Scientist: A leucine on a helix sits among the residues where our nanobody meets its target, a peptidoglycan-binding domain-containing protein from Streptomyces.

The target sequence, possibly one domain of the protein, is: MNTGLGPAGSVDDAPVLARGDRGNNVLDLQRRLRTAGIGTAPLDGVYGQPTEAAVQNYQALRGIRTDPSGVYGPDTRAVLEAET

The starting nanobody is: QVQLQESGGGVVGPGGSLRLACAFSGRTSSISALAWFRQTPGEERDFVAAIFLKIGKTSYGDFVEGRFTITRDNAKNTVNLQMNFLKPEDTADYYCAALVQLGPYQYEFYWGQGTQVTVSS

Backbone model:
């Protein structure tokens, strides 16, 4: 559901991103995954299958089980943003 | 191709230590991350530790609580897991994994066959 709060980017109300999403938030995710060494997606701002797979791989390597697999939720975002 | 072979598992009492080793071979220059996972009976695979080679950062699962240390030995092409203060809940099959870059935007996990760690009285 839409939470409707906060600016795009790095604050608490940042959106959950998943397969089918697009835009600058997705591009920021893709860049951060590249920085973390999990660059399995193009830098195109499109949350396609390659970006979903990259999020899955990152979650596996960080032991993140509280967000759905392949979904860039608040727990995955918190961990990724802290190290990138 | 990357091949992974674990060793060092065994039986130890509570509070004991074990050192796991994972030898990796093949196209090792393509490895972007090295990791250890574990699997307990009836559970999903659980993250233990990783080294992200591009940024040089290590990470650990929450349950590790400073008890395990992942290290890499470039000369021997191994990644090791020093496990101290072992508890019965650490009993599991331990798997070495490598995240390998196959292309500019293509990565794949390669897995070892596992080594059993049993912590019992």
């Amino acid at each position: 559901m839409n939470t409707g709060l906060g600016p795009a980017g790095s604050v608490d109300d940042a959106p959950v991103l998943a397969r089918g999403d697009r835009g600058n938030n997705v591009l920021d995710l893709q860049r951060r995954l590249r920085t973390a060494g999990i660059g399995t997606a193009p830098l195109d701002g499109v949350y396609g299958q390659p970006t979903e797979a990259a999020v899955q791989n990152y979650q596996a390597l960080r032991g993140i089980r509280t967000d759905p697999s392949g979904v860039y939720g608040p727990d995955t975002r918190a961990v990724l943003e802290a190290e990138t | 191709q990357v091949q992974l072979q674990e060793s060092g598992g065994g039986v130890v009492g509570p509070g004991g230590s074990l050192r796991l080793a994972c030898a990796f071979s093949g196209r090792t220059s393509s490895i972007s991350a090295l990791a250890w996972f574990r699997q307990t009976p009836g559970e999903e695979r659980d993250f233990v530790a990783a080294i992200f080679l591009k940024i040089g950062k290590t990470s650990y699962g929450d349950f590790v609580e400073g008890r395990f240390t992942i290290t890499r030995d470039n000369a021997k092409n191994t990644v090791n897991l020093q496990m101290n203060f072992l508890k019965p809940e650490d009993t599991a099959d331990y798997y070495c994994a490598a995240l390998v870059q196959l292309g500019p935007y293509q990565y794949e996990f390669y897995w070892g066959q596992g080594t059993q760690v049993t912590v019992s009285s």

Numbering each chain sequentially, with no antibody scheme, what surrounds that leucine?

Colleague: It is the target's Leu61, covered by the binder's Phe47 from the framework, Phe52 from the CDR2 loop, and Leu99 and Phe109 from CDR3. Nearby, binder Tyr105 and Tyr107 lie along the target loop containing Gly39 to Pro42. All structures and outcomes here are computed predictions, not laboratory measurements.

Scientist: What happens if we change the binder's phenylalanine 52 to methionine?

Colleague: That is predicted to be neutral, so the starting design remains the current lead. The flexible methionine keeps the ring's contacts with target Ile38 and Leu61, and trades Arg62 for Ala36 and Gly37. Binder Ala33 also reaches the target's Leu61. One hydrophobic arrangement seems to replace another.

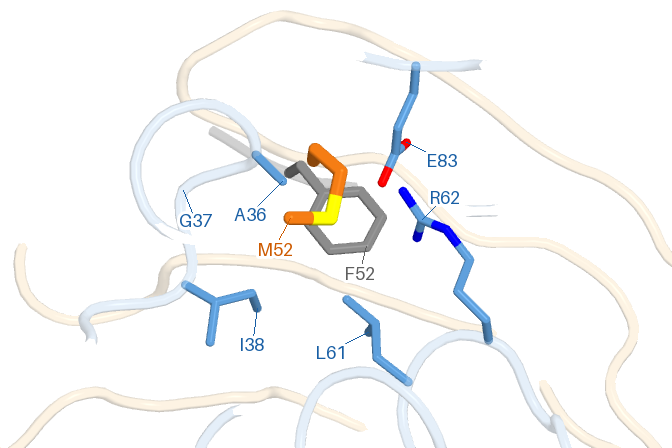
Phenylalanine 52 to methionine, with the old side chain gray, the new one orange, and target residues including Ile38, Leu61 and Arg62 blue. These views use one predicted model apiece and draw its polar contacts as dashes; the discussion ignores those that don't recur across predictions.

Scientist: Suppose we combine phenylalanine 52 to methionine with isoleucine 55 to serine and tyrosine 107 to methionine?

Colleague: This mutant is expected to help greatly and becomes the current lead. Met107 lies against target Ile38 and Thr40, where tyrosine met Gly39, and binder Gln101 also gains Thr40. Met52 rests on target Gly37 and Leu61, while Ser55 gives up a faint contact with target Thr35 and Ala36. A better fit along the target loop may explain the gain, but no substitution can take sole credit.

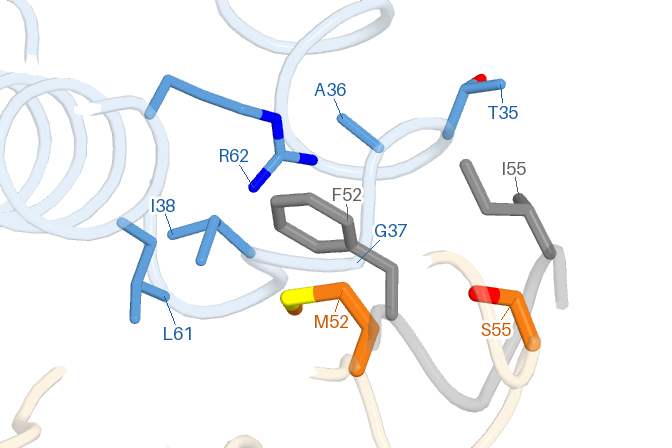
Phenylalanine 52 to methionine and isoleucine 55 to serine, near target Thr35 to Ile38 and Leu61.

Scientist: What about returning methionine 52 to phenylalanine, with proline 104 to arginine?

Colleague: The pair is predicted to be strongly deleterious. Phe52 adds target Ile38 and Arg62, but binder Lys57 loses its packing against target Glu83. Arg104, like the proline, only grazes the target loop. Proline may help shape CDR3, though its effect is not isolated.

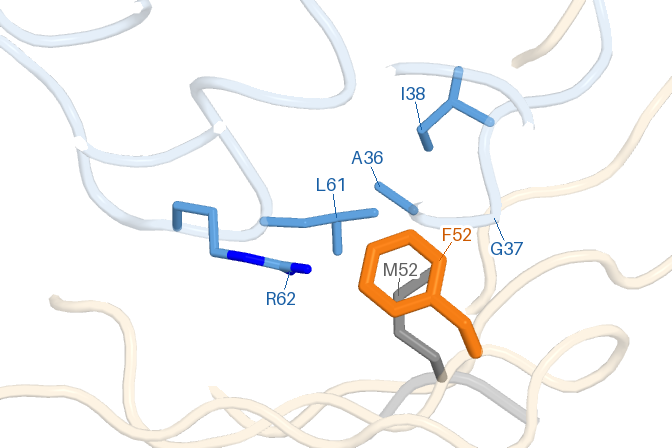
Methionine 52 to phenylalanine, beside target Gly37, Ile38, Leu61 and Arg62.

Scientist: Within CDR3, how about leucine 99 to isoleucine, glycine 103 to asparagine and tyrosine 105 to tryptophan?

Colleague: They are expected to hurt badly. In the current lead, Leu99 meets target Asn57, Gly103 skims Thr40, and Tyr105 sits against Pro42 and Pro50. The mutant cannot be placed reliably on the target, so its contacts offer no explanation.

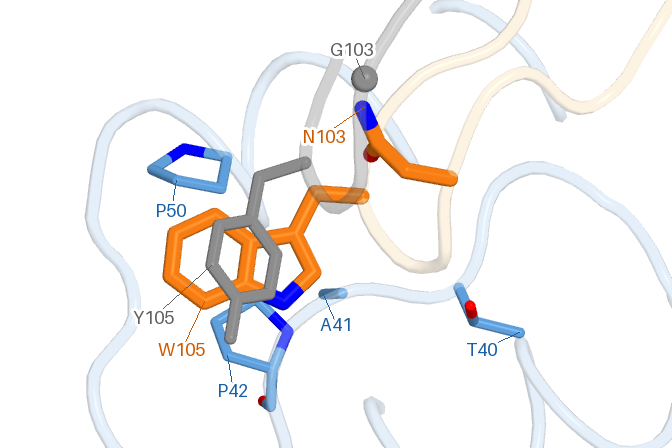
Tyrosine 105 to tryptophan and glycine 103 to asparagine, near target Thr40, Pro42 and Pro50.

Scientist: And glutamine 101 to arginine alone?

Colleague: That is predicted to be deleterious. Glutamine rests against target Thr40, whereas arginine only brushes it and Gly39. The longer, charged side chain probably fits this uncharged stretch less well, even though binder Tyr105 gains target Ala41.

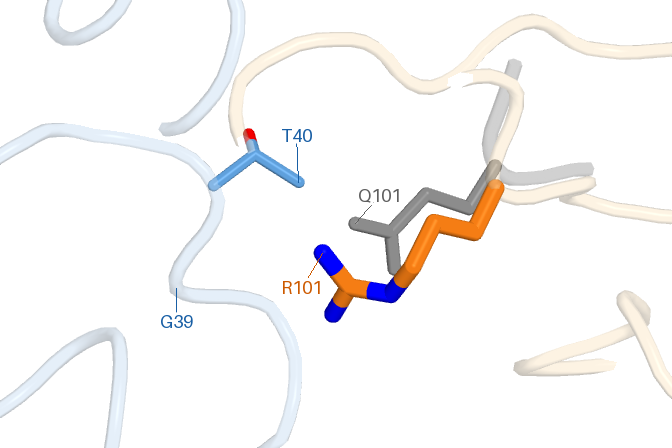
Glutamine 101 to arginine, beside target Gly39 and Thr40.

Scientist: How do leucine 99 to glycine, tyrosine 105 to arginine and phenylalanine 109 to leucine fare?

Colleague: They are predicted to be highly deleterious, leaving no trustworthy binding arrangement. Glycine removes the side chain that met target Asn57, and the rings against the target's prolines and its Ala60 and Leu61 disappear. Losing so much nonpolar packing is a plausible cause.

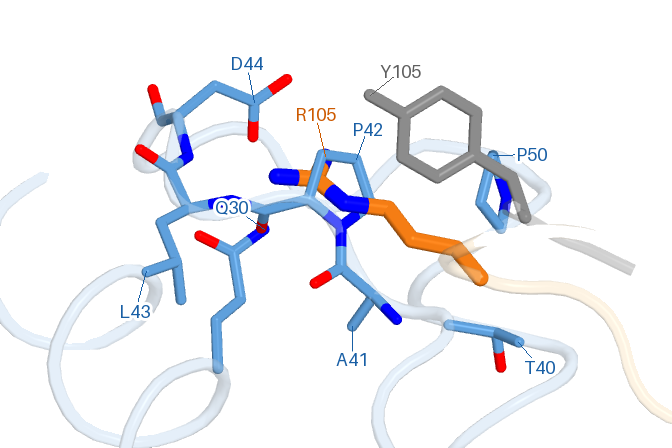
Tyrosine 105 to arginine, overlaid on the current lead's pose near target Pro42, Asp44 and Pro50.

Scientist: What of lysine 57 to histidine, in CDR2, with tyrosine 105 to glutamine?

Colleague: This is expected to hurt. Histidine still touches target Glu83 but is mostly uncharged, so it may complement that acid less well. Gln105 keeps target Pro50 and loses Pro42. Either change could outweigh the new contact between binder Leu99 and target Leu61.

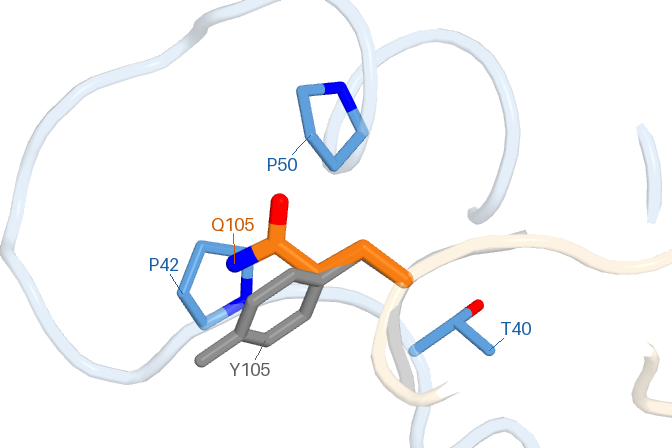
Tyrosine 105 to glutamine, near target Thr40, Pro42 and Pro50.

Scientist: In CDR1, what does serine 32 to valine do?

Colleague: It is predicted to be beneficial and joins the current lead. Serine has no steady contact, while valine lightly touches target Gly37. Binder Phe109 gains target Asn57, but Met52 and Gln101 lose their packing on target Leu61 and Thr40, and binder Ser59 loses a hydrogen bond to that leucine's backbone. These mixed changes do not clearly explain the gain.

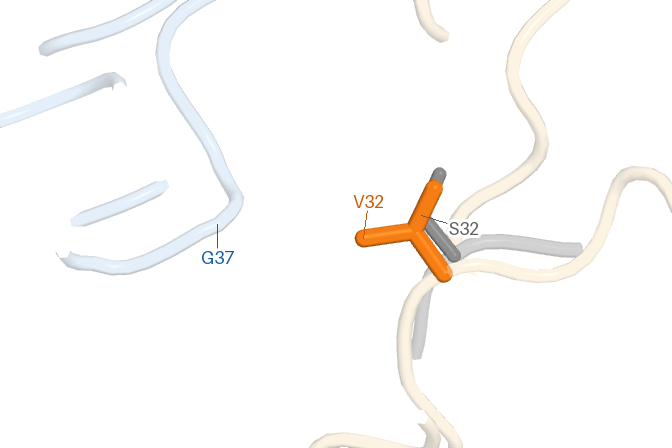
Serine 32 to valine, beside target Gly37.

Scientist: Suppose we change serine 59 to glutamate, proline 104 to tyrosine and tyrosine 105 to histidine?

Colleague: That mutant is expected to hurt severely, and its position on the target is uncertain. Ser59 and Pro104 make only light contacts in the current lead, while Tyr105 covers target Ala41, Pro42 and Pro50. Changing neighboring CDR3 residues might disturb both loop shape and packing.

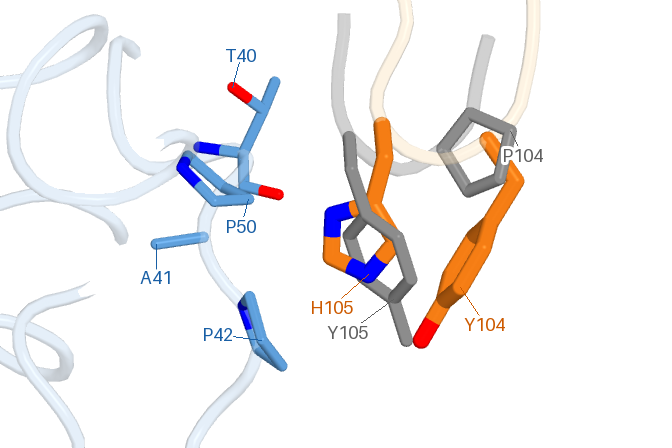
Tyrosine 105 to histidine and proline 104 to tyrosine, overlaid on the current lead's pose near target Thr40, Pro42 and Pro50.

Scientist: And serine 59 to glutamate with tyrosine 105 to glutamate?

Colleague: The pair is predicted to be deleterious. Glu59 turns a faint contact with target Arg62 into a salt bridge, and binder Lys57 forms another with target Glu83. However, each also sits near a like charge, Glu59 by Glu83 and Lys57 by Arg62, which may offset the attraction. Glu105 keeps the target's prolines but loses Ala41.

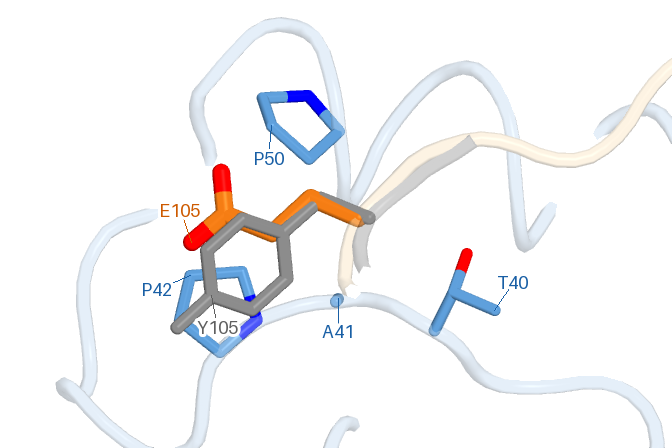
Tyrosine 105 to glutamate, near target Ala41, Pro42 and Pro50.

Scientist: What about tyrosine 105 to valine by itself?

Colleague: It is expected to hurt. Valine keeps target Pro50 and picks up Thr40, but loses Ala41 and Pro42. The short, branched side chain apparently cannot span the prolines as the ring does.

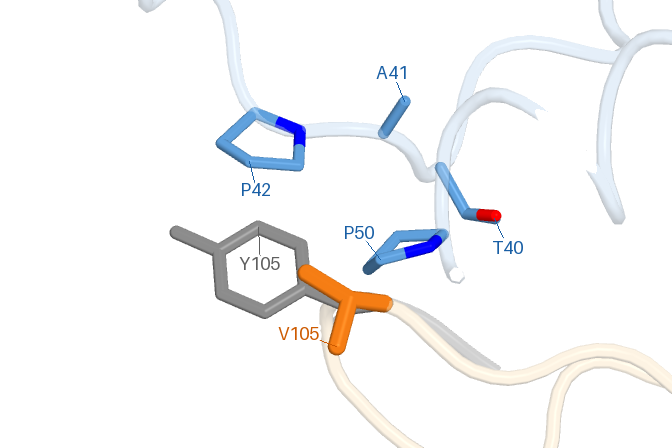
Tyrosine 105 to valine, near target Thr40, Ala41, Pro42 and Pro50.

Scientist: How about lysine 54 to glutamate with tyrosine 105 to lysine?

Colleague: This mutant is predicted to be beneficial and becomes the current lead. Lys105 loses target Ala41 but spans Pro42 and Pro50, plausibly using its long hydrocarbon stem. Binder Met52 trades target Ile38 for Leu61, and binder Gln101 regains target Thr40. Position 54, in CDR2, has no steady contact before or after, yet could contribute through charge, so the credit stays with the pair.

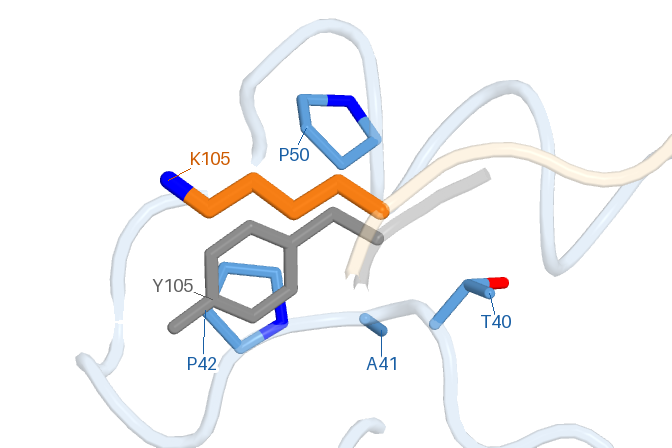
Tyrosine 105 to lysine, near target Ala41, Pro42 and Pro50.

Scientist: What follows from alanine 33 to phenylalanine, glutamine 101 to tyrosine and glycine 103 to glutamine?

Colleague: They are expected to hurt greatly, and no reliable complex emerges. In the current lead, Ala33 sits against target Leu61, with Gln101 and, more faintly, Gly103 at target Thr40. Every replacement is larger, so crowding is a reasonable guess.

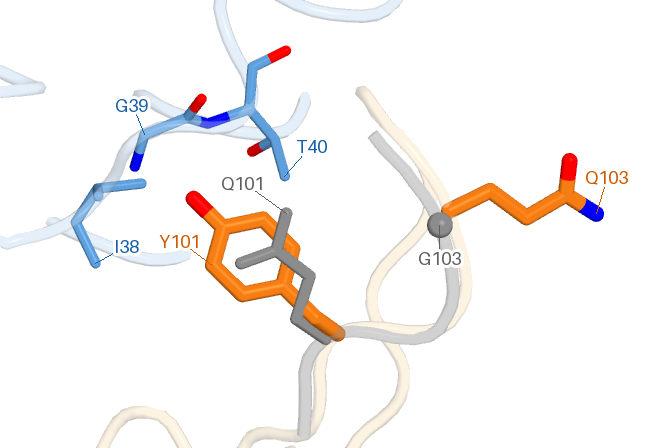
Glutamine 101 to tyrosine and glycine 103 to glutamine, overlaid on the current lead's pose near target Ile38 to Thr40.

Scientist: And valine 32 to serine, alanine 50 to arginine and lysine 57 to glutamine?

Colleague: That combination is predicted to be strongly deleterious, with no dependable pose. It undoes the favorable valine, removes the positive charge beside target Glu83, and puts a large charged residue where Ala50 grazes target Leu61. Any of these could contribute.

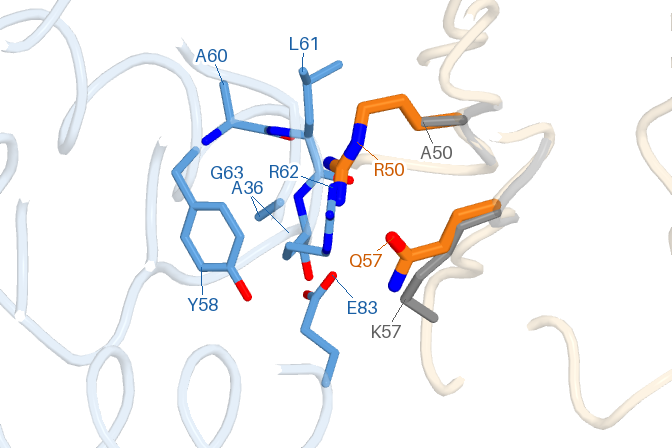
Alanine 50 to arginine and lysine 57 to glutamine, overlaid on the current lead's pose near target Leu61, Arg62 and Glu83.

Scientist: What does leucine 99 to glutamate do alone?

Colleague: It is expected to hurt badly. Leucine lies against target Asn57, but the mutant adopts a different pose, with Glu99 forming a salt bridge to target Arg62 near the like-charged Glu83. This suggests that the original interface accommodates an acid here poorly.

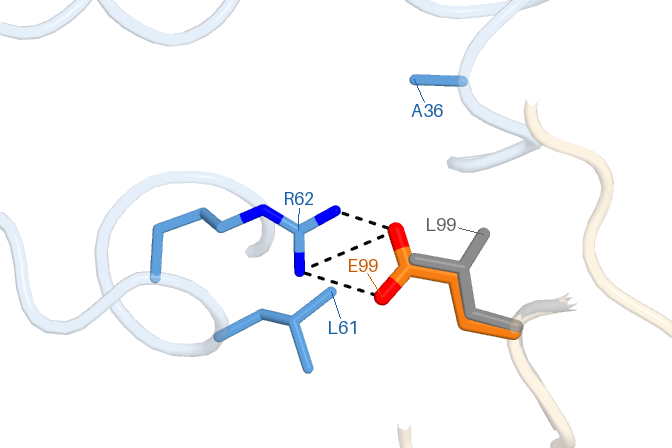
Leucine 99 to glutamate, with the current lead overlaid on the new pose near target Ala36, Leu61 and Arg62.

Scientist: Suppose we take lysine 57 to proline, serine 59 to isoleucine and proline 104 to arginine?

Colleague: This is predicted to be highly deleterious, and the placement is too uncertain to read. Lys57's contact with target Glu83 is at stake, while Ser59 and Pro104 touch the target only lightly. Adding a proline to CDR2 and removing one from CDR3 could also alter their backbones.

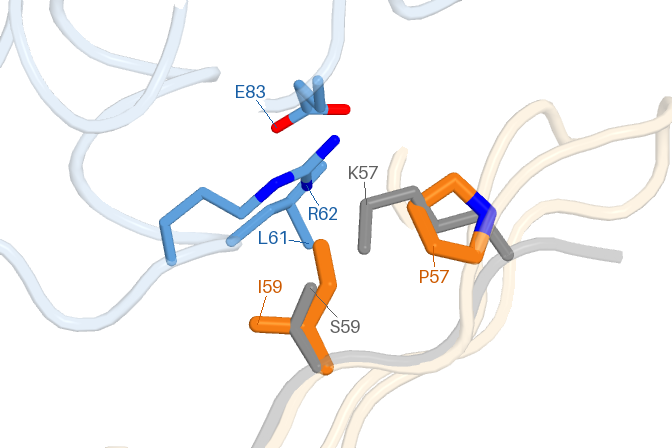
Serine 59 to isoleucine and lysine 57 to proline, overlaid on the current lead's pose near target Leu61, Arg62 and Glu83.

Scientist: How about alanine 33 to isoleucine, alanine 50 to leucine and phenylalanine 109 to methionine?

Colleague: They are expected to hurt severely, leaving no credible arrangement. All the original residues border target Leu61, and all the replacements are hydrophobic. Shape therefore seems to matter as well as nonpolar character, whether the trouble is added bulk or the missing ring.

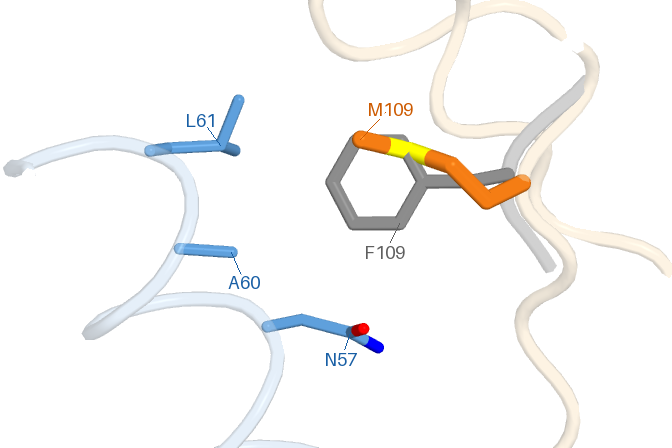
Phenylalanine 109 to methionine, overlaid on the current lead's pose near target Asn57, Ala60 and Leu61.

Scientist: What of lysine 57 to arginine, serine 59 to aspartate and glycine 103 to tyrosine?

Colleague: The mutant is predicted to be strongly deleterious and has no reliable pose. Arginine preserves the charge facing target Glu83, but aspartate adds an acid nearby, and tyrosine adds bulk where glycine skims target Thr40. Their effects cannot be separated.

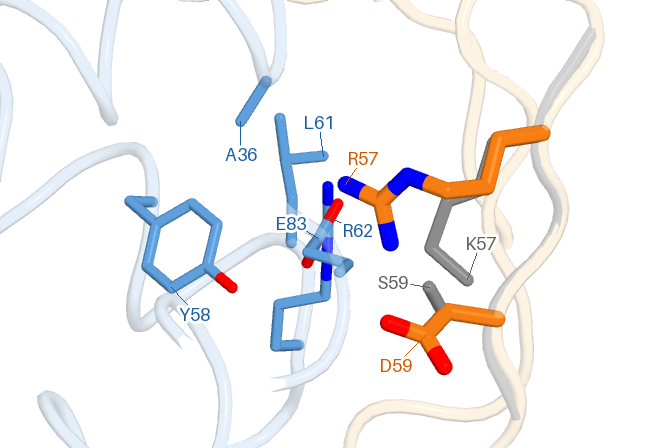
Lysine 57 to arginine and serine 59 to aspartate, overlaid on the current lead's pose near target Leu61, Arg62 and Glu83.

Scientist: And phenylalanine 109 to isoleucine?

Colleague: That alone is expected to hurt greatly. Phenylalanine covers target Ala60 and Leu61, and with isoleucine the binder finds no convincing position. A broad, flat ring probably fits this helix surface in a way that a branched side chain cannot.

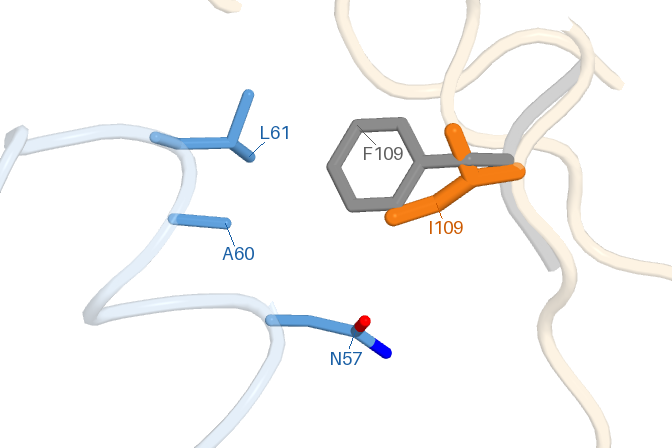
Phenylalanine 109 to isoleucine, overlaid on the current lead's pose near target Asn57, Ala60 and Leu61.

Scientist: Which design comes out best overall?

Colleague: The one carrying serine 32 to valine, phenylalanine 52 to methionine, lysine 54 to glutamate, isoleucine 55 to serine, tyrosine 105 to lysine and tyrosine 107 to methionine. It is predicted to be far better than the start, with a confidently modelled interface.

Its sequence is: QVQLQESGGGVVGPGGSLRLACAFSGRTSSIVALAWFRQTPGEERDFVAAIMLESGKTSYGDFVEGRFTITRDNAKNTVNLQMNFLKPEDTADYYCAALVQLGPKQMEFYWGQGTQVTVSS

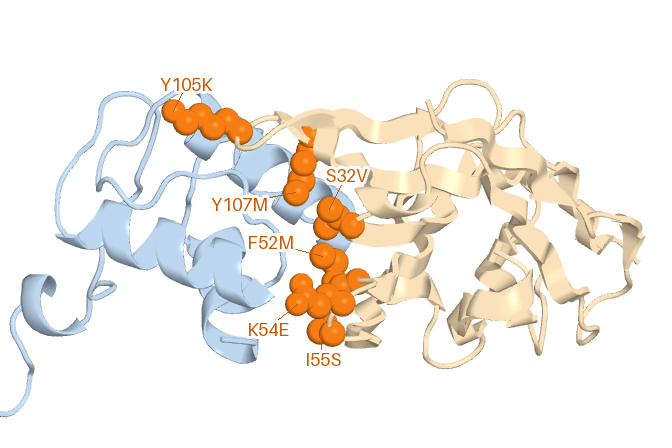
The whole final complex, with the target pale blue, the binder pale orange, and side chains that differ from the start as orange spheres.

Scientist: So what does this target want from a binder?

Colleague: The predictions favor a closely fitted nonpolar surround for target Leu61, made of the binder's small Ala33, its Phe47 and Met52, and the aromatic Phe109. Binder Leu99 lies alongside on target Asn57, and valine is preferred to serine at binder position 32.

Along the target loop, they favor binder Met107 against Ile38 and Thr40, and Gln101 against Thr40. Binder position 105 does best spanning target Pro42 and Pro50 with tyrosine, or with lysine when accompanied by Glu54, though reach alone is no guarantee. The favored design also keeps binder Lys57 by target Glu83. Its framework holds target Arg65 through an Asp46 salt bridge and an Arg45 backbone hydrogen bond, though no mutant tests the framework.

The predictions argue against glutamate at binder position 99, arginine at 101, valine at 105 and isoleucine at 109. Less directly, combined substitutions caution against enlarging binder Ala33, Ala50 or Gly103, or replacing its Lys57, Ser59 or Pro104. Both mutants that gain a salt bridge to target Arg62 fare worse, so the predictions favor preserving the close fit over adding that charge pair.